An antibody Fv against an HTH LytTR-type domain

A tryptophan in a surface loop is the most distinctive residue of this site, which also offers small polar side chains, prolines and arginines. The target is an HTH LytTR-type domain-containing protein from Coriobacteriales, possibly just one domain of it, and the binder is an antibody Fv. All structures and outcomes here are model predictions, and none has been tested by experiment.

Target: MMMSTSHLTVQRGSALVRLPLASIIYLESQHHYLVIHTPSGAFRLREKISAYAARLAGEGFTRIHRYYVVNDAWVSRRSAAAVELTTGDQLPVGRRYRL

Starting design: VH: EVQLQESGPSLVKPSQTLSLTCSVTGDSITKRVVNWIRKFPGNKLEYMGYITFLDGAVYNPSLESRISITRDTSKNQYYLQLNSVTTEDTATYFCARPYGTFTFDYWGQGTTLTVSS VL: QAVVTQESALTTSPGETVTLTCRSSTGESLEEFDPNWVQEKPDHLFTGLIGGTSKRYPGVPARFSGSLIGDKAALTITGAQTEDEAIYFCALPWGNPPVFGGGTKLTVL

Computed backbone of the complex, before any changes:
């Protein structure tokens, strides 16, 4: 459990990478990898999206799909079926994740 | 049409502070991100850092002690400041806009800085 | 910090297929990283070509393709054209920051 509310620290190989929460755009599940999307590139970790959804609960991140967790600060438009990000990306909302 | 244009001094003396501007036309920067990249003589590229629309900046660790990236949304401009320059900071400086997950989608024309006494 | 290695120069002819490569000096697998490729033409004209290993940037011709084979990312130009003469850089997102290769100058004769 991370004590910092402004950063997420992740292990990449032998290095620790400290990511500001504000720079995390969205998380994506890809097979055995969790992909963390940032403005400087994407990071792949051998982690589960459910664990990160739990760690980021209450930090302005919303699970919208079994494959996606979004940072609410990066959302430009939301509908029942999709989320549009300020980046121009559009992500689906899973039926179990509709509010 | 969106355009990015870098500007600043062409010559700076060692130990001085470099200040560059990236001016954006054709789109508002209010919800955008910009990257700063420089190209050294000899074709070596270096990623310098970015700023998001949340005013969070992230820097290359090798520059972190000397660099500042800021913006002014009322002027639709981004700024790069690099303190304590040396001749090794001689380069062409670019701002570049990502699109979606594409980090280096659109680039400015670049501005060349020489650091010389 | 890893060094990113590219061929310094390659020569091809119009209509030929040419492959440019990009690899980590440490030999590690690139499967956990999404290489990007950018093109530089004269007068500092940079454009993005490939991101996410194999996704073409908007407007990039179909003759450009990206792939990953073990510890090596590849940019392939199928049916090279004279306007493809340029310097090509790869970027490996080692986290933060991305690291650029030294660039490959492609000559199309």
């Amino acid at each position: 459990m991370m004590m910092s509310t402004s950063h997420l620290t992740v292990q990449r190989g032998s290095a620790l990478v400290r990511l500001p929460l504000a720079s995390i755009i969205y998380l994506e599940s890809q097979h055995h990898y969790l992909v963390i999307h940032t403005p400087s590139g994407a990071f792949r970790l051998r982690e589960k999206i459910s664990a990160y959804a739990a760690r980021l609960a209450g930090e302005g991140f919303t699970r919208i799909h079994r494959y996606y967790v979004v940072n609410d600060a990066w959302v430009s438009r939301r509908s029942a079926a999709a989320v549009e990000l300020t980046t121009g990306d559009q992500l689906p909302v899973g039926r179990r994740y509709r509010l | 049409e969106v355009q990015l244009q870098e500007s600043g001094p062409s010559l700076v003396k060692p130990s001085q502070t470099l200040s560059l501007t990236c001016s954006v036309t054709g789109d508002s920067i209010t919800k955008r991100v910009v990257n700063w990249i420089r190209k050294f003589p000899g074709n070596k590229l270096e990623y310098m850092g970015y700023i998001t629309f949340l005013d969070g900046a992230v820097y290359n660790p090798s520059l972190e002690s000397r660099i500042s990236i800021t913006r002014d949304t009322s002027k639709n401009q981004y700024y790069l400041q690099l303190n304590s320059v040396t001749t090794e900071d001689t380069a062409t400086y670019f701002c570049a806009r990502p699109y979606g997950t594409f980090t280096f989608d659109y680039w400015g024309q670049g501005t060349t800085l020489t650091v010389s006494s | 910090q890893a060094v990113v290695t590219q061929e310094s120069a390659l020569t091809t002819s119009p209509g030929e297929t040419v492959t440019l490569t990009c690899r980590s000096s440490t030999g590690e697998s690139l499967e956990e990283f999404d290489p990007n490729w950018v093109q530089e033409k004269p007068d500092h004209l940079f454009t993005g070509l490939i991101g996410g290993t194999s996704k073409r940037y908007p407007g990039v011709p179909a003759r450009f393709s990206g792939s990953l084979i073990g510890d090596k990312a590849a940019l392939t130009i199928t049916g090279a054209q004279t306007e493809d003469e340029a310097i090509y850089f790869c970027a490996l997102p080692w986290g933060n920051p991305p690291v650029f290769g030294g660039g490959t100058k492609l000559t199309v004769l």

Numbering is sequential along each chain and follows no antibody scheme. Binder residues are marked VH or VL, and unmarked residues belong to the target. At the start, VH lay against W74, T86 and P39, VL met R12 and R44, and both reached S40.

The first candidate combined VH F53S with VL E32D/D34G. VH F53, in CDR-H2, had rested on W74 and T86, while in CDR-L1, VL E32 lay against R44 and VL D34 formed a salt bridge with it. With these mutations introduced, predicted affinity fell. No reliable binding pose emerged, but removing both an aromatic ring and a charge pair plausibly weakened separate parts of the interface.

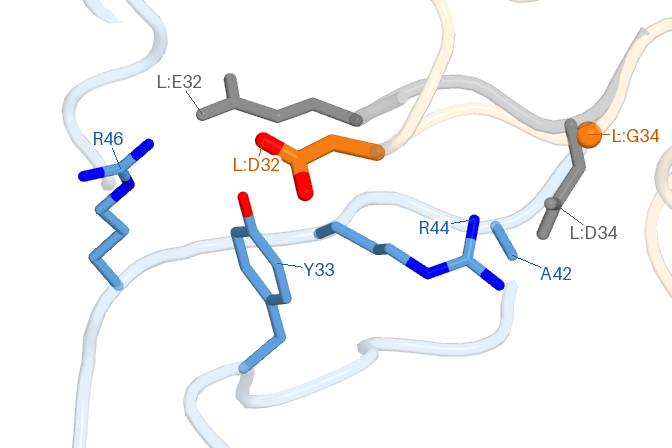
VL E32D/D34G overlaid on the earlier pose near Y33, A42, R44 and R46, with old side chains gray, new ones orange and target residues blue. These views use one predicted model apiece and draw its polar contacts as dashes; the text counts only contacts that most of the models share.

VH L54G with VL F33Q/P98E altered residues that had contacted A22, R12 and S40, respectively. Carrying them, the binder was greatly impaired in predicted binding relative to the starting design. The model could not place it with confidence. Each mutation took away a nonpolar surface, which may explain the loss.

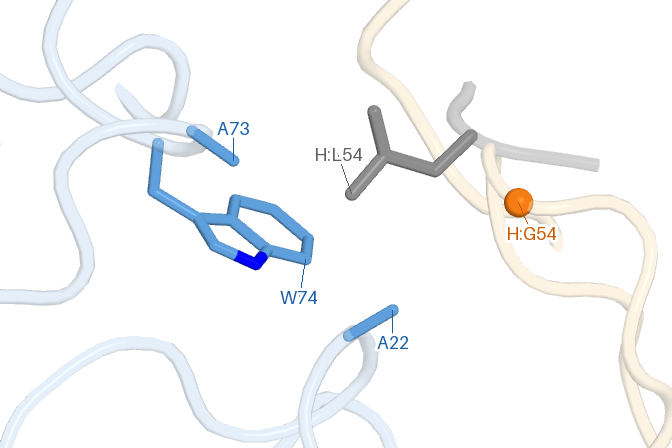
VH L54G beside A22, A73 and W74.

Next came VH N35S/L54Y with VL E32Q/G95R. VH N35 had grazed P39 and VH L54 had leaned on A22; VL E32 met R44, and VL G95, in CDR-L3, brushed R12 and F43. For this set, computed binding was far lower. The pose was uncertain, though an arginine introduced near R12 could have been repelled.

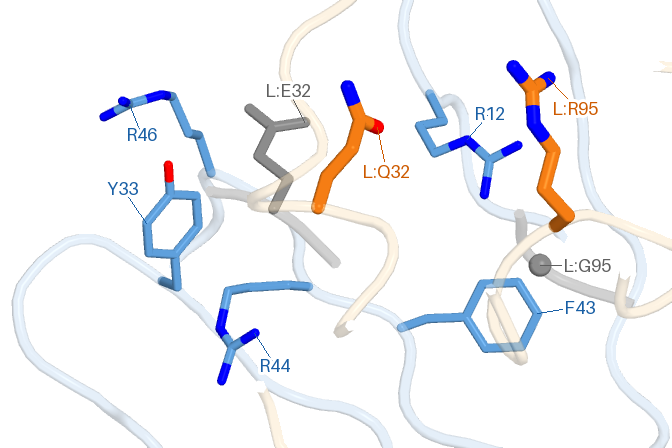
VL E32Q/G95R with R12, Y33, F43, R44 and R46.

VH T103G with VL E32L/G95N changed a CDR-H3 threonine lying on S40, the glutamate against R44 and the glycine near R12. Predicted affinity following these mutations turned out much lower. Without a dependable pose the cause stayed open; losing the acid beside R44 and the backbone freedom of glycine were both possibilities.

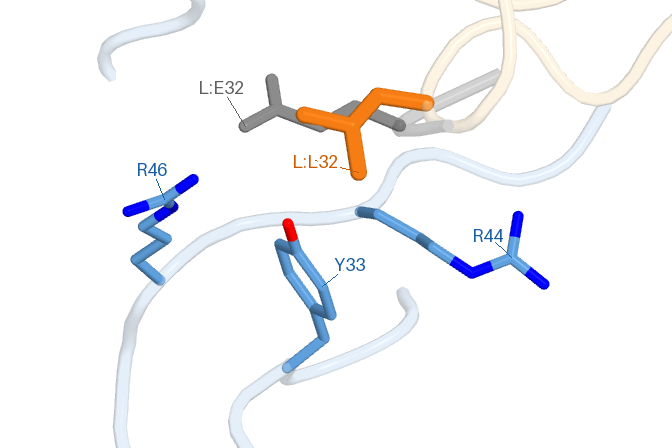
VL E32L overlaid on the earlier pose near Y33, R44 and R46.

Another candidate joined VH F53H to VL N96G/P98W. The phenylalanine had covered W74 and T86, while in CDR-L3 the asparagine hydrogen-bonded to S40 and the proline sat against it. Introducing the three gave an improvement in predicted binding, and this became the best design so far. VH H53 kept both neighbors and added a hydrogen bond to the A73 backbone. VL G96 bound S40 through its own backbone, and VL W98 spread over S40 and G41. VL P93 also settled onto R12, while VH Y47 and VH T103 left S40. A polar ring at the W74 loop and a broad ring over the small S40 and G41 both seemed well suited, although their contributions could not be separated.

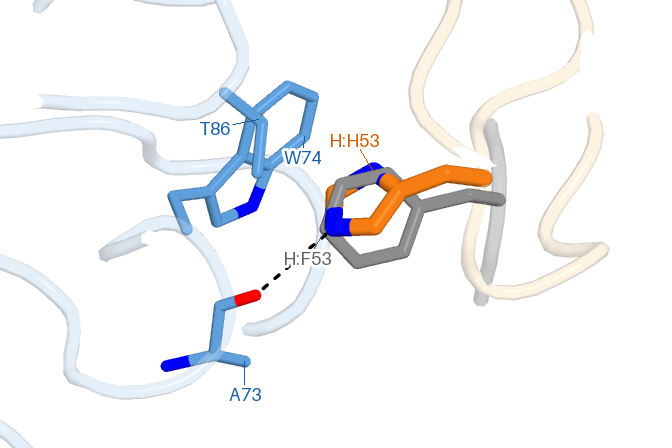
VH F53H with A73, W74 and T86.

On this new background, VH Y50A/Y99H was paired with VL E32N. VH Y50 had hydrogen-bonded to S23 and lain over P39 and S40, VH Y99 had no steady contact, and VL E32 now only skimmed Y33, A42 and R44. When these mutations were made, modelled recognition of the target deteriorated sharply. No clear pose was found. Alanine supplies neither the ring nor the hydroxyl of VH Y50, making that change a likely contributor.

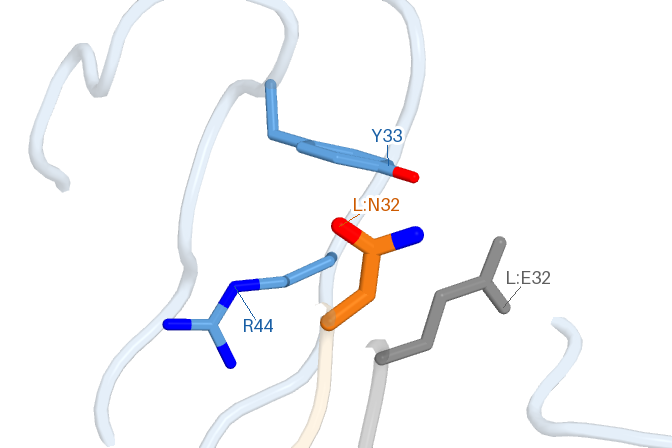
VL E32N overlaid on the earlier pose beside Y33 and R44.

VH T52P/Y99S with VL G95H replaced a threonine against W74, the tyrosine without a steady partner and the glycine now grazing R12 and V17. With these introduced, predicted affinity dropped steeply. The binding arrangement was unresolved, but gaining a proline and losing a glycine both restrict the backbone and may have distorted the loops.

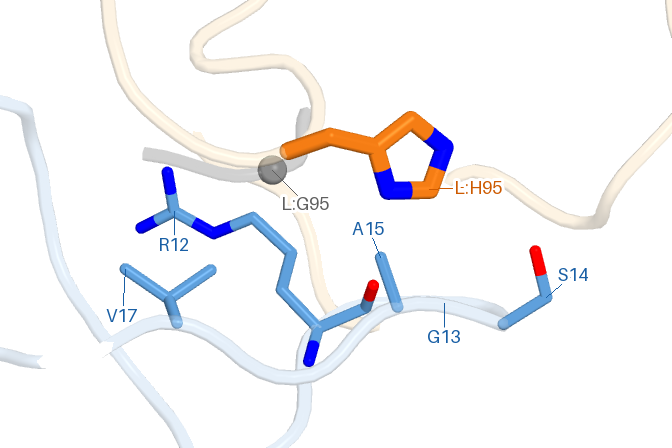
VL G95H near R12, G13, S14, A15 and V17.

In VH K31R with VL G95N/W98A, the CDR-H1 lysine had touched T86, the glycine had lain near R12 and V17, and the tryptophan had covered S40 and G41. Carrying these mutations, the binder was predicted to bind far less well than the best design so far. The pose shifted. VH R31 reached S76 as well as T86 and VL N95 remained a glancing contact, but VL A98 scarcely met S40. VL P93 exchanged its packing on R12 for G41, and VL E31 gained a backbone hydrogen bond to R44. These additions apparently could not replace the lost ring.

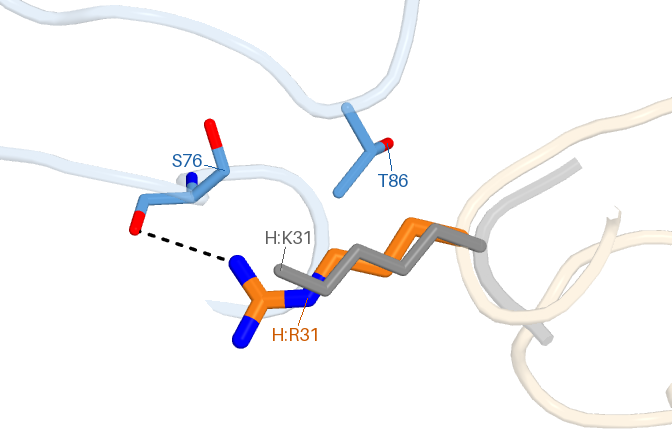
VH K31R beside S76 and T86.

VH L54Y/Y99L was then combined with VL F33R/D34S. VH L54 now rested on A73, VH Y99 still lacked a steady partner, VL F33 lay on R12 and VL D34 paired with R44. For this combination, computed binding was much lower. No trustworthy pose resulted. Adding a positive charge and removing a negative one probably suited this arginine-bearing patch poorly.

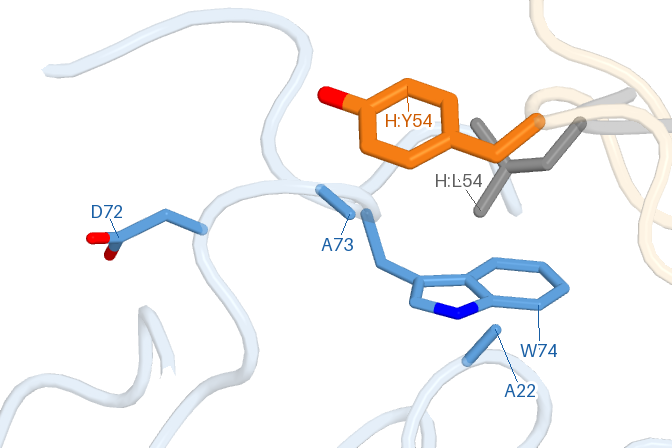
VH L54Y with A22, D72, A73 and W74.

VH Y50W with VL E31D/G96V changed the tyrosine bonded to S23, a glutamate at the fringe of Y33 and R44, and the glycine whose backbone held S40. Predicted affinity following these mutations turned out far lower. The model settled on no firm pose. Tryptophan lacks tyrosine's hydroxyl, and branched valine may have disfavored the turn that met S40.

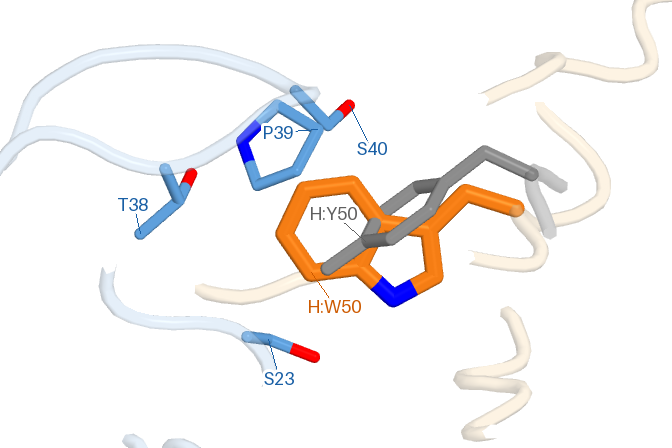
VH Y50W near S23, T38, P39 and S40.

VH L54W accompanied VL E31D/P93W/W98T. The leucine had contacted A73 and the glutamate had brushed Y33 and R44; the proline both touched R12 and bound it through the backbone, and the tryptophan lay over S40 and G41. Introducing the set brought a large decline in predicted binding. The pose was again in doubt, but CDR-L3 had been altered at its holds on both R12 and S40, which may have dislodged it.

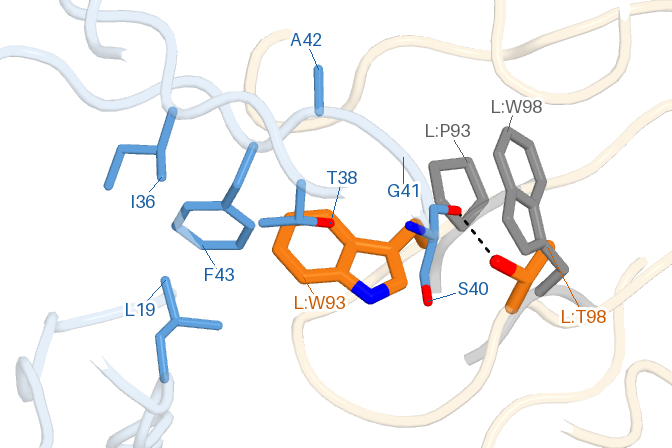
VL P93W/W98T among L19, I36, T38, S40, G41, A42 and F43.

VH R32G/G56F/G100H with VL P97I addressed residues with little side-chain contact. VH R32 by now only grazed T86, VH G56 and VL P97 had no steady partners, and VH G100 made a backbone-to-backbone hydrogen bond with T87. When these mutations were made, modelled recognition improved, and all four were carried forward in the new best design so far. VH F56 lay on P20 and A22, while VH H100 gave up the T87 bond to rest on G88 and D89 and hydrogen-bond to D89. VH G32 and VL I97 made only faint contact, with T86 and S40 respectively. The likeliest explanation was that rings replacing glycines extended the interface, a nonpolar one on a nonpolar patch and a hydrogen-bond donor beside an acid.

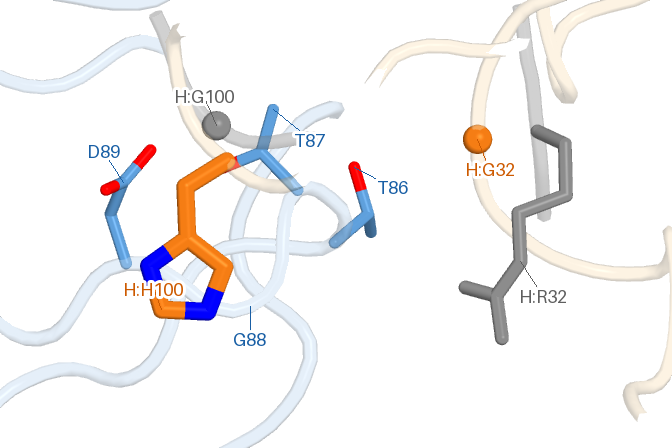
VH G100H/R32G with T86, T87, G88 and D89.

VH H53Y/F56I with VL G95Y/G96E followed. The histidine had engaged A73, W74 and T86, the phenylalanine P20 and A22, and the glycines V17 (lightly) and S40. With these introduced, predicted affinity fell sharply. Yet VH Y53 bonded to the backbones of A73 and W74, VL Y95 reached R12, A15 and V17, and VL E96 kept the S40 bond and touched V17. VH H100 regained the T87 bond. However, VH I56 left its patch for M3, and VL P93 lost its hydrogen bond to R12. Those losses may have mattered more, though the contacts did not fully explain so large a drop.

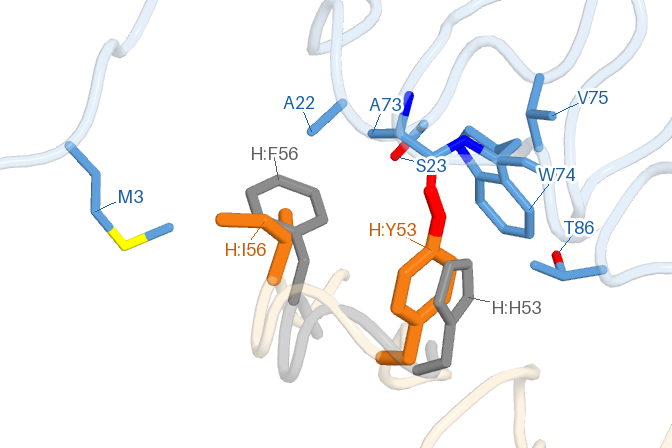
VH H53Y/F56I near M3, A22, S23, A73, W74 and T86.

VH T52V/H53Y with VL D34F/P93Y altered two neighbors of W74, an aspartate now resting on A42, and the proline holding R12. Carrying them, the binder was severely impaired in predicted binding against the best design so far. It could not be positioned reliably; two bulky rings in place of compact VL residues may have crowded the interface.

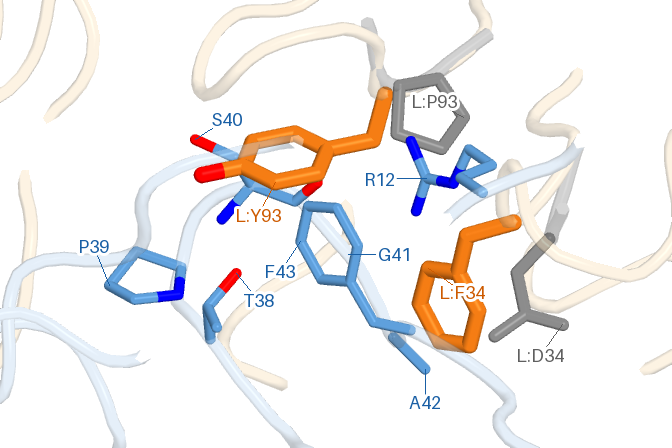
VL P93Y/D34F overlaid on the earlier pose with R12, S40, G41, A42 and F43.

In VH L54I/H100E with VL E32L, the leucine had lain on A73 and W74, the histidine had bonded to D89, and the glutamate now bonded to the G13 backbone. For these mutations, computed binding was lower. VH I54 merely brushed A22 and A73, and VH E100, despite a backbone bond to T87, put its negative charge close to D89. VL L32 moved to Y33 and the R44 backbone, VL E28 traded its S14 bond for a salt bridge with R12, and VL P93 no longer packed against R12. Charge repulsion and looser packing probably outweighed the gains.

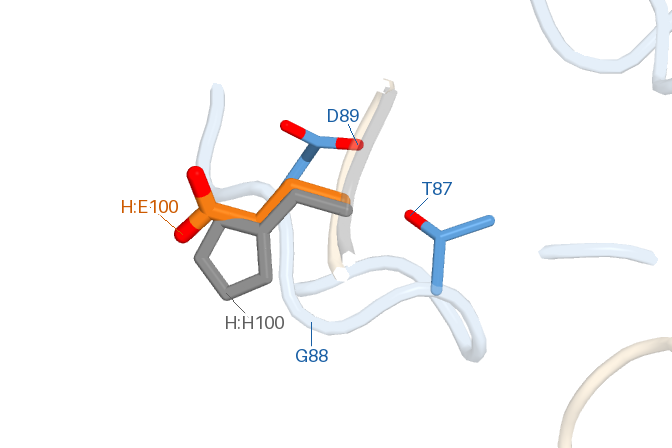
VH H100E beside T87, G88 and D89.

VH V33I/L54M with VL W98S changed a valine on P39 and W74, the leucine on A73 and W74, and the tryptophan over S40 and G41. Predicted affinity following these mutations turned out far lower. Both VH replacements kept their contacts, the methionine adding A22. VL S98 hydrogen-bonded to the S40 backbone but gave up the packing, and VL P93 moved onto G41. The bonds from VH H100 to D89, VL E28 to S14 and VL E32 to G13 disappeared. Removing the large ring may have unsettled the wider interface.

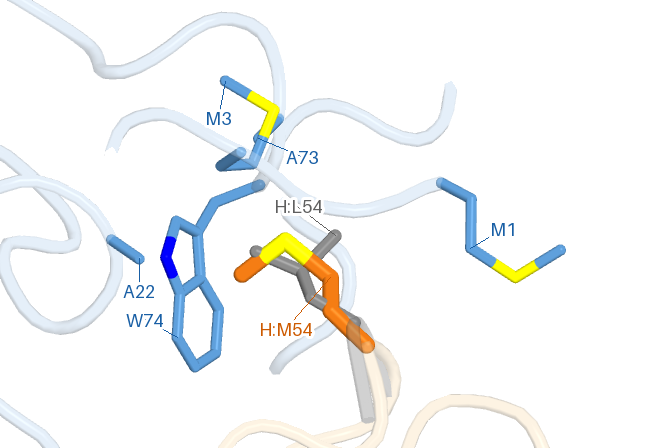
VH L54M near M1, M3, A22, A73 and W74.

The best design overall carried VH R32G/F53H/G56F/G100H and VL N96G/P97I/P98W. It was predicted to bind far better than the start, with moderate confidence in its modelled interface.

Final design: VH: EVQLQESGPSLVKPSQTLSLTCSVTGDSITKGVVNWIRKFPGNKLEYMGYITHLDFAVYNPSLESRISITRDTSKNQYYLQLNSVTTEDTATYFCARPYHTFTFDYWGQGTTLTVSS VL: QAVVTQESALTTSPGETVTLTCRSSTGESLEEFDPNWVQEKPDHLFTGLIGGTSKRYPGVPARFSGSLIGDKAALTITGAQTEDEAIYFCALPWGGIWVFGGGTKLTVL

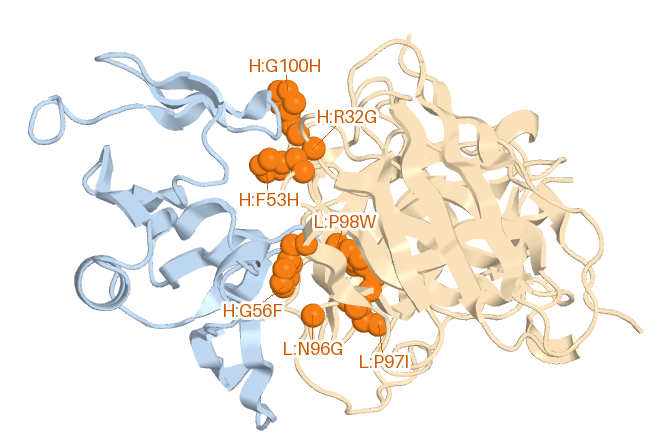
The whole final complex, with the target pale blue, the binder pale orange and side chains that differ from the start as orange spheres.

Because mutations always came in groups, the preferences at single positions remain inferences. Around W74, the predictions favor close packing by VH V33, VH T52 and VH L54, with a polar ring, VH H53, bonding to the A73 backbone. They favor VH Y50 for its hydroxyl at S23 and ring on P39, a nonpolar aromatic such as VH F56 over P20 and A22, and a donor such as VH H100 at D89. On the other chain, they favor VL F33 and VL P93 against R12, glycines at VL 95 and 96, the broad VL W98 over S40 and G41, and retention of the CDR-L1 acids. They argue against an acid beside D89, added positive charge near R12, shrinking VL W98, and exchanging VH L54 or VL P93 for large rings.